Designing a minibinder against a DUF370 protein

The target is a DUF370 domain-containing protein from Eubacteriales, possibly just one domain of it, with this sequence: MYIHLGSDITILRSSVVAVINLEAEPPSGKTVTGFLKNEDEIGRLQYTSEELPKSVVITDEGTYVTSLSAQILHKRLLSKELH

The site combines hydrophobic strands, flanking helices and an acidic loop. The binder approaches it with a helix and a loop of its own.

The 94-residue starting design is: MSRLERVRERLRTLFLSILAGLREEFPDYSAEEILREMARALRHIPFVPGEGEEGEELRRRIRRFIDILAAADPEDLEALERAFEEAVEELAAQ

Here is the predicted structure of the unmutated complex.
């Protein structure tokens, strides 16, 4: 089962560890900036779109900054509708 | 390195980064205020563990990590720091 994050980037649903909402108050925004900088420095950070970032998807091998809302991603990731 | 070990390392890095970011954003906060803010922040992150027993184990470890931080004595700074280190070790175990 795969999930599209944009820019032809597709990941295994089972690889997702957490989804962070960049549109809300902490822990979004500033509280995860250090994490994103670290991921970028070690080459594990990717942006899936040139549009405004709305969420961070953390996987077991890397991290993606996406323009998909965290609410949509969270709902789809917790759904029993995995086919 | 196994998938579970990779996930634990990713979570450890995330949690330490959140802690550092909270200390930077709230430089006047005491250690216990920072750890309370961290516990609150983590409760709002929708962690999505994998399927099966491995995913359930990860969910239990994350919840225990949050509970250890939330239960630390807010007036005992050494206890709060030990609770954070203990919670990190729980994630790193196995």
């Amino acid at each position: 089962m795969y999930i599209h994050l944009g820019s032809d980037i597709t990941i295994l649903r089972s690889s997702v560890v957490a989804v962070i909402n960049l549109e809300a108050e902490p822990p979004s925004g500033k509280t995860v900036t250090g994490f994103l900088k670290n991921e970028d420095e070690i080459g594990r950070l990717q942006y899936t779109s040139e549009e405004l970032p709305k969420s961070v998807v953390i996987t077991d091998e890397g991290t993606y900054v996406t323009s998909l809302s965290a609410q949509i991603l969270h709902k789809r990731l917790l759904s029993k509708e995995l086919h | 390195m196994s998938r579970l070990e990779r996930v634990r390392e990713r979570l450890r890095t995330l949690f330490l980064s959140i802690l550092a970011g909270l200390r930077e954003e709230f430089p006047d906060y005491s250690a216990e205020e920072i750890l309370r803010e961290m516990a609150r922040a983590l409760r709002h992150i929708p962690f999505v563990p994998g399927e099966g027993e491995e995913g359930e184990e990860l969910r239990r470890r994350i919840r225990r990590f949050i509970d250890i931080l939330a239960a630390a004595d807010p007036e005992d700074l050494e206890a709060l720091e030990r609770a954070f280190e203990e919670a990190v070790e729980e994630l790193a175990a196995q």

All structures and binding effects here, however plausible, are computed and not measured. Each round is compared with the baseline, the best design so far, and replacements carry forward only when they improve on it.

What does R6E, in the binder's first helix, do? The design ranks lower. Arginine forms salt bridges with target D60 and E61 in the acidic loop, whereas glutamate puts a negative charge beside D60, which probably repels it.

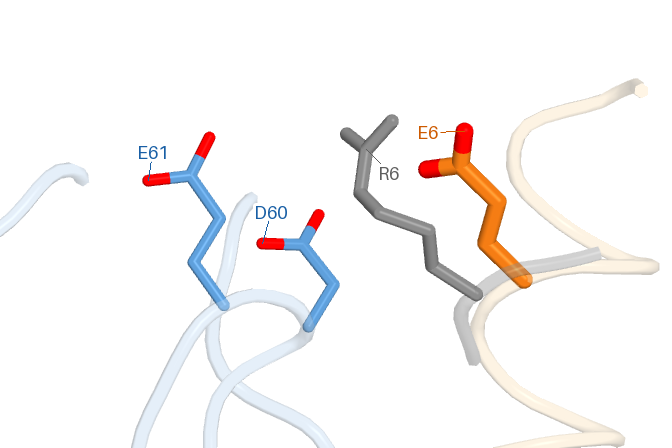
R6E beside target D60 and E61, with the old side chain gray, the new one orange and target residues blue. Here and below, any dashes link polar atoms that lie close in one sampled model; only those that persist from model to model count as bonds in the text.

How does R10N, a turn further along, fare? It is a far poorer predicted binder. Arginine forms a salt bridge with target E39 and hydrogen bonds with T63 and the backbone of T59 and G62. Asparagine may be too short for this space, but the variant cannot be placed reliably, so its contacts are unknown.

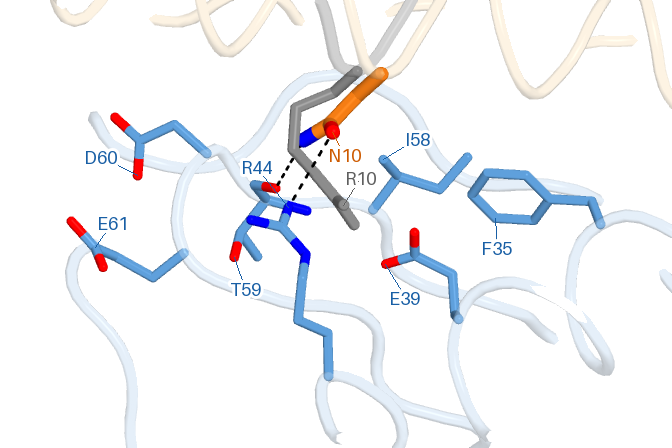
R10N among target E39, R44, T59 and D60.

What follows from L14H, in the same helix? The design ranks far lower. Leucine rests against target F35 and I58, while the variant has no trustworthy bound arrangement. Polar histidine plausibly suits this hydrophobic patch poorly.

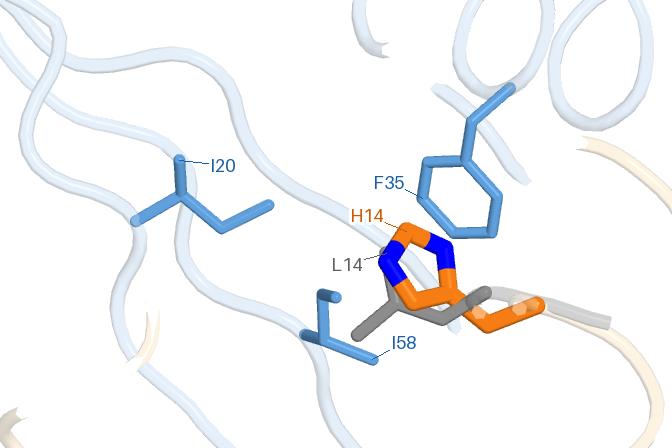
L14H near target I20, F35 and I58.

What about P46I, in the binder's loop? This is expected to be a stronger binder and becomes the baseline. Proline lies against target V19 and H74. Isoleucine touches A70 and H74 and makes a backbone hydrogen bond with V19, while binder H44 gains one with target N21. Unlike proline, isoleucine has a backbone NH to donate, which probably helps the loop pair with the target's strand.

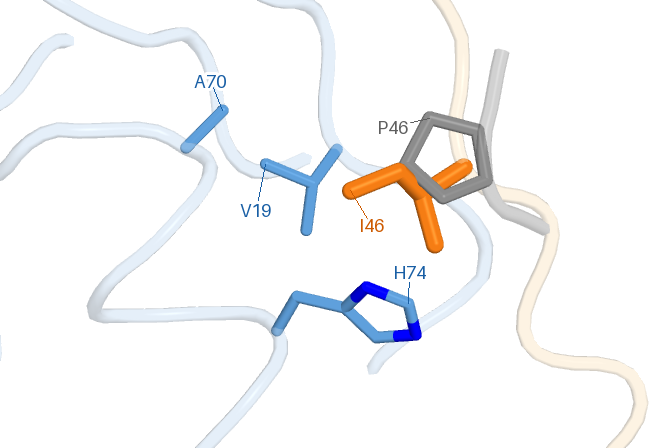
P46I with target V19, A70 and H74.

How does R40K in the second helix combine with I45V and F47A in the loop? Together they rank lower. Position 40 loses contact with target P26, and valine only grazes target I20, where isoleucine sits snugly. Position 47 makes little contact either way. Lost packing may be responsible, but no replacement can be singled out.

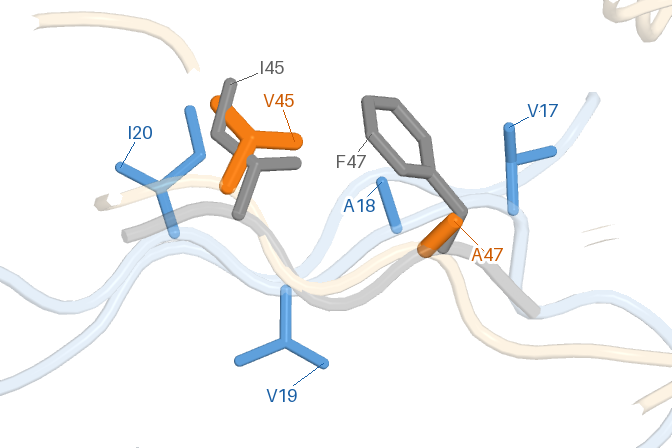
I45V and F47A along target V17, A18, V19 and I20.

What does R6L do to the first helix's performance? The design ranks about the same, so R6 stays. Leucine gives up the salt bridge and only brushes target D60. Alongside R6E, this suggests that avoiding a negative charge matters more here than supplying a positive one.

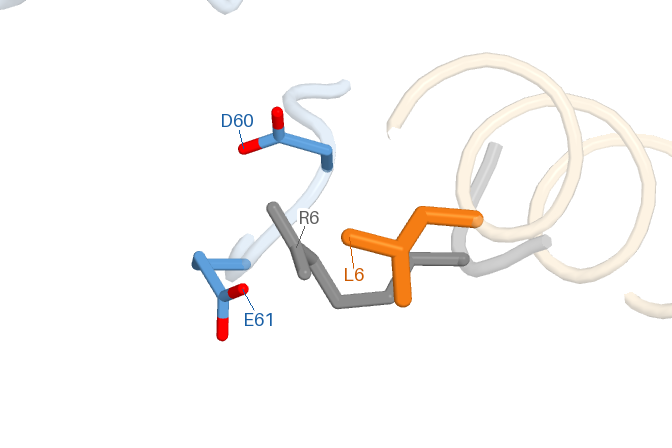
R6L beside target D60 and E61.

How does the loop replacement F47I compare? Predicted binding is essentially unchanged, and F47 remains. Both side chains merely skim target V17 and A18, so there seems to be little to gain or lose.

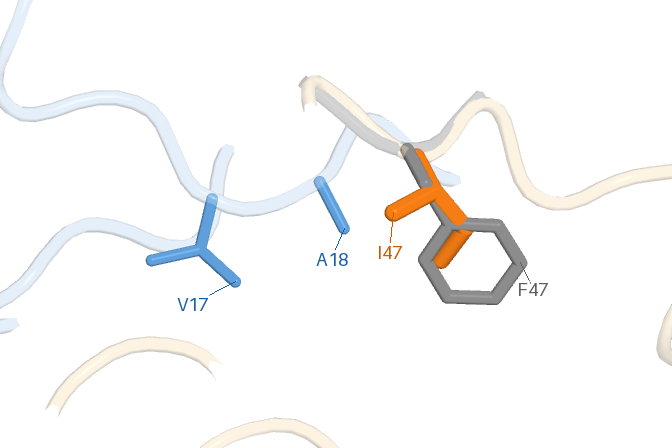
F47I next to target V17 and A18.

What happens with R10D, in the first helix? A much weaker binder is expected. Aspartate gains a salt bridge with target R44, but loses arginine's hydrogen bonds and packing and sits near the negative target E39. Short reach and repulsion probably outweigh the new pairing.

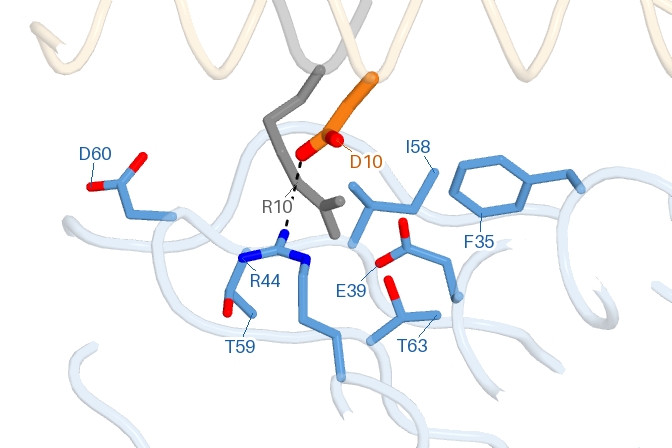
R10D among target E39, R44, T59 and T63.

Where does I45E, in the loop, leave the design? It ranks lower. Glutamate trades packing on target I20 for contact with A24 and S28 and a backbone hydrogen bond with N21. Binder H44 loses its own bond to N21, and binder F47 gains one to target V19. The loop appears to slip into a less favorable register.

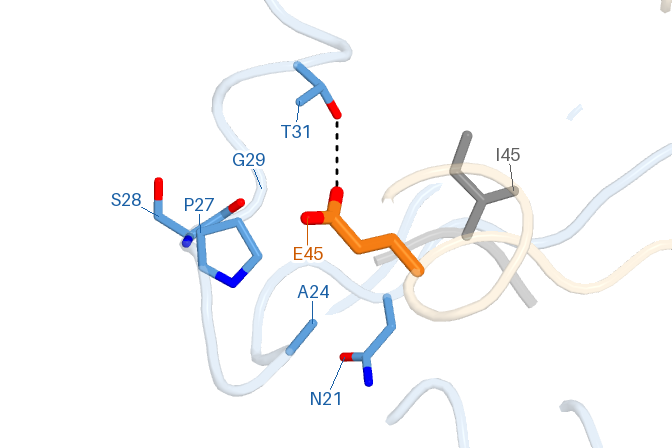
I45E near target N21, A24 and S28, with the old binder overlaid on the new pose.

What comes of R10A, L14P and I18V together in the first helix? The result is a far poorer predicted binder. No dependable placement emerges to show new contacts. Alanine cannot reproduce arginine's polar bonds, and proline may distort the helix where leucine meets target F35 and I58, but this round cannot separate those effects.

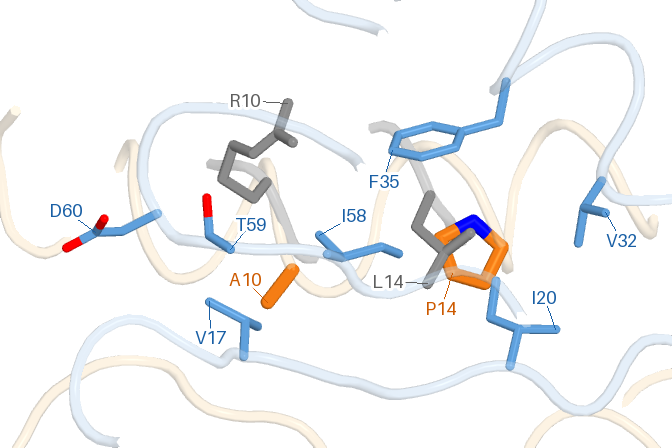
R10A and L14P near target F35, I58 and D60, with the variant overlaid on the earlier design's pose.

And R3Q, R6P and R10A, also in that helix? This combination ranks lower. The salt bridges from binder R3 and R6 to target D60 disappear, as do R3's hydrogen bond to the target S14 backbone and R10's polar network. Any of these losses, or strain from proline, could contribute.

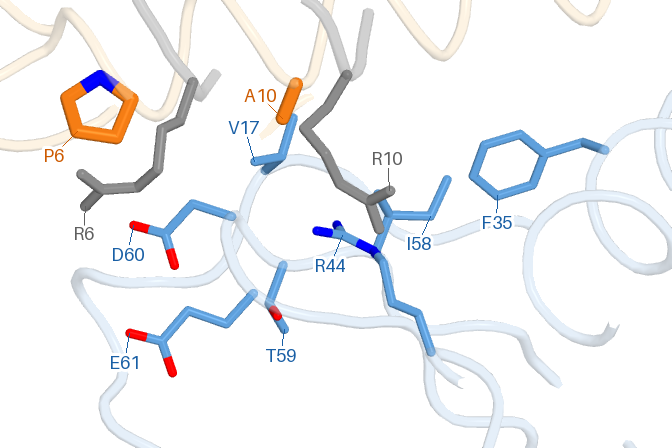
R10A and R6P facing target V17, T59, D60 and E61.

What does R10M do on its own? It ranks about level with the baseline, which keeps R10. Methionine loses the salt bridge and hydrogen bonds and only lightly touches target V17, F35, R44, I58 and T59. Arginine's polar network therefore seems dispensable. Perhaps a long, neutral chain compensates by occupying the space without repelling target R44.

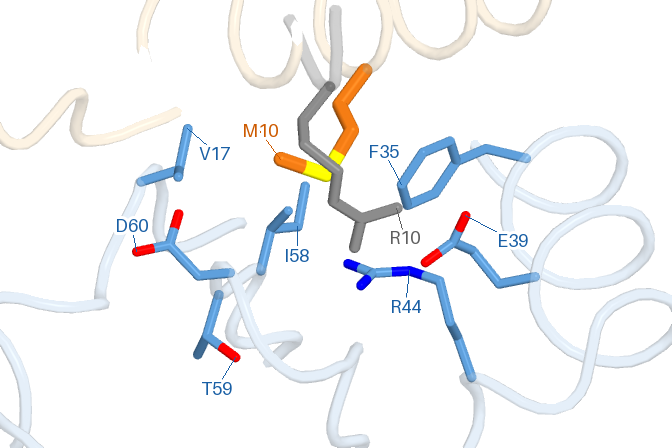
R10M among target V17, F35, E39, R44 and I58.

What is the effect of V48A, in the loop? It gives a better predicted binder and joins P46I in the baseline. Like valine, alanine sits against target V16 and V17 and forms a backbone hydrogen bond with V17, so the contacts do not explain the gain.

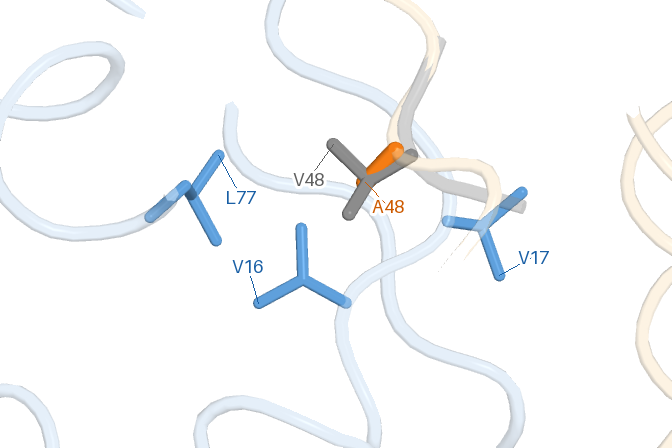
V48A with target V16, V17 and L77.

How do L11F and T13R in the first helix fare with A48F in the loop? The design is expected to bind more weakly. Binder F11 adds contact with target A18, and F48 spreads to target A18, V19, H74 and L77. However, position 13 loosens on target F35, and binder I46 loses packing against target V19 and A70. The added bulk may disturb the fit, though individual contributions are unknown.

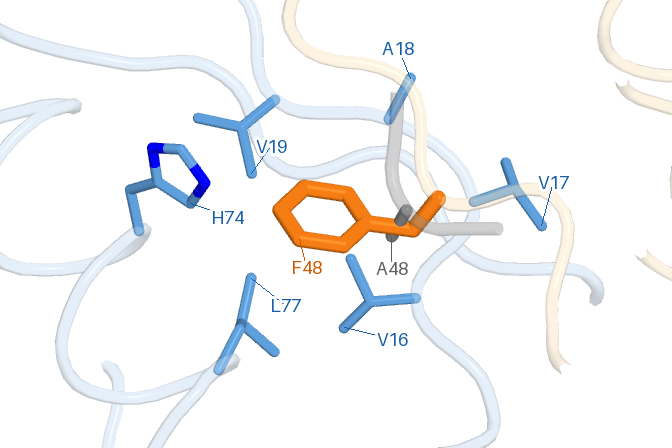
A48F among target V16, V17, A18, V19, H74 and L77.

What if T13N and S17H in the first helix accompany A41R in the second? The design ranks higher, and all three enter the baseline. Binder N13 has less contact with target F35 than threonine does, while H17 keeps serine's contact with F35 and adds target G34 and N38. Where alanine scarcely reaches target T31, R41 hydrogen-bonds to it and leans on target P27. Broader coverage of this helical region may help, but the round does not apportion credit.

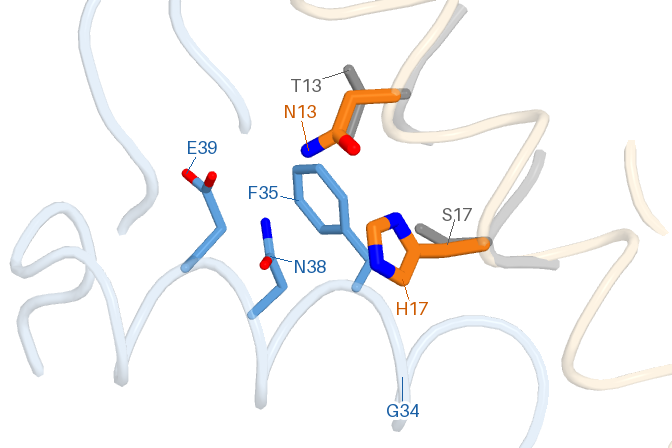
S17H and T13N beside target G34, F35, N38 and E39.

How does the second helix take R41L? The design ranks far lower. Leucine touches target T31 but cannot hydrogen-bond to it, and contact with target P27 disappears. Hydrophobic contact alone apparently cannot substitute for arginine.

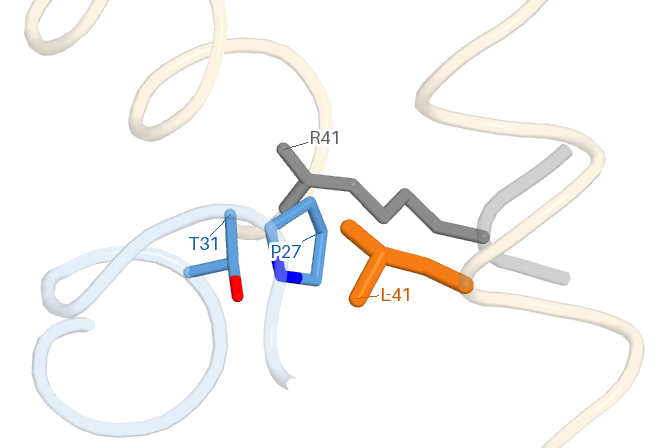
R41L near target P27 and T31.

What about R41K, which keeps the positive charge? It is expected to be a much weaker binder. Lysine forms a salt bridge with target E25 and touches T31, but lacks arginine's hydrogen bond and P27 contact. Charge alone seems insufficient.

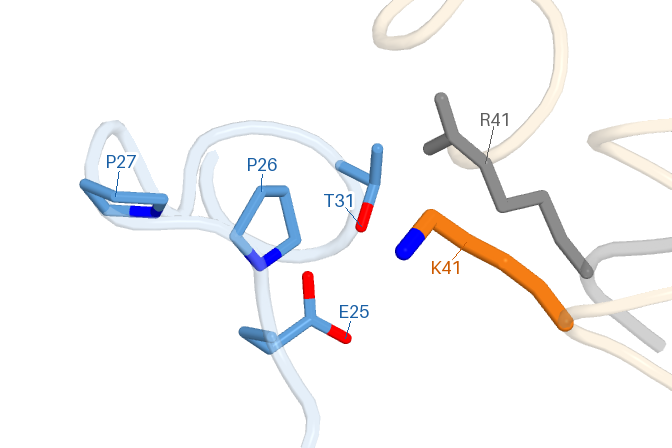
R41K near target E25, P26, P27 and T31.

How does R41N, polar but neutral, compare? It is a far poorer predicted binder. Asparagine retains both the target P27 contact and the T31 hydrogen bond, so these do not explain the drop. Arginine's particular combination of length, shape and charge may be what all three replacements lack.

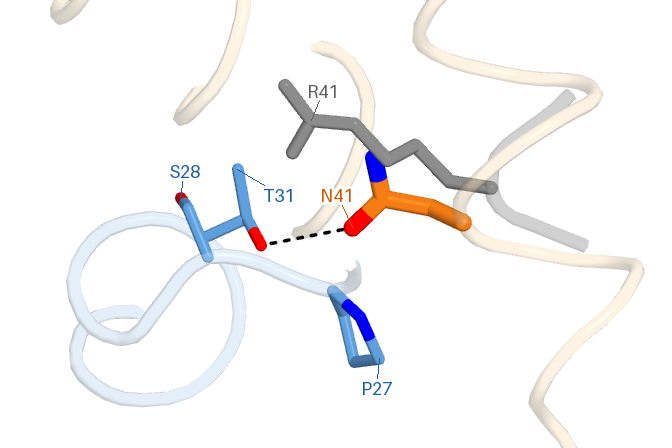
R41N near target P27, S28 and T31.

What does reversing a loop charge with E51R do? The design ranks lower, so E51 stays. Glutamate only grazes target L78 and K80, and arginine makes no lasting contact. Positive charge may be unwelcome near K80, but such sparse contacts leave the cause uncertain.

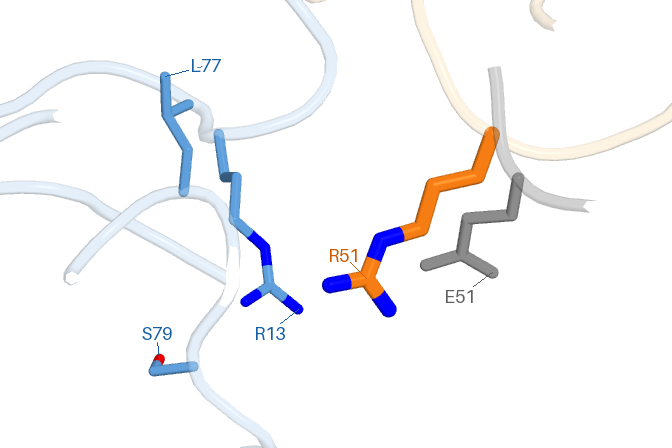
E51R near target R13, L77 and S79, with the old binder overlaid on the new pose.

The best design carries T13N, S17H, A41R, P46I and V48A. It ranks far higher than the start, and its interface is predicted with confidence.

Its sequence is: MSRLERVRERLRNLFLHILAGLREEFPDYSAEEILREMARRLRHIIFAPGEGEEGEELRRRIRRFIDILAAADPEDLEALERAFEEAVEELAAQ

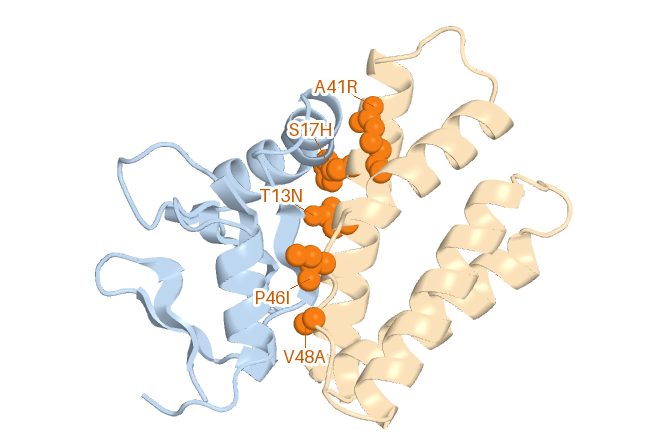
The whole final complex, with the target pale blue, the binder pale orange and side chains that differ from the start as orange spheres.

The predictions favor a first helix with hydrophobic V7 and L11 against target V17, and L14 against target F35 and I58. Binder R3 and R6 pair with target D60, although position 6 tolerates leucine. Position 10 favors a long side chain, arginine or methionine, over short asparagine or aspartate. In the second helix, R41 against target P27 and T31 is strongly preferred to leucine, lysine or asparagine. Binder N13 and H17 accompany it, with their separate value untested.

In the loop, the predictions favor backbone pairing with target V17 and V19, using small alanine at 48 and isoleucine over proline at 46, while hydrophobic I45 covers target I20. They argue against glutamate at binder positions 6 and 45, histidine at 14 and arginine at 51, and, less certainly, against proline in the first helix or a bulky ring at 48.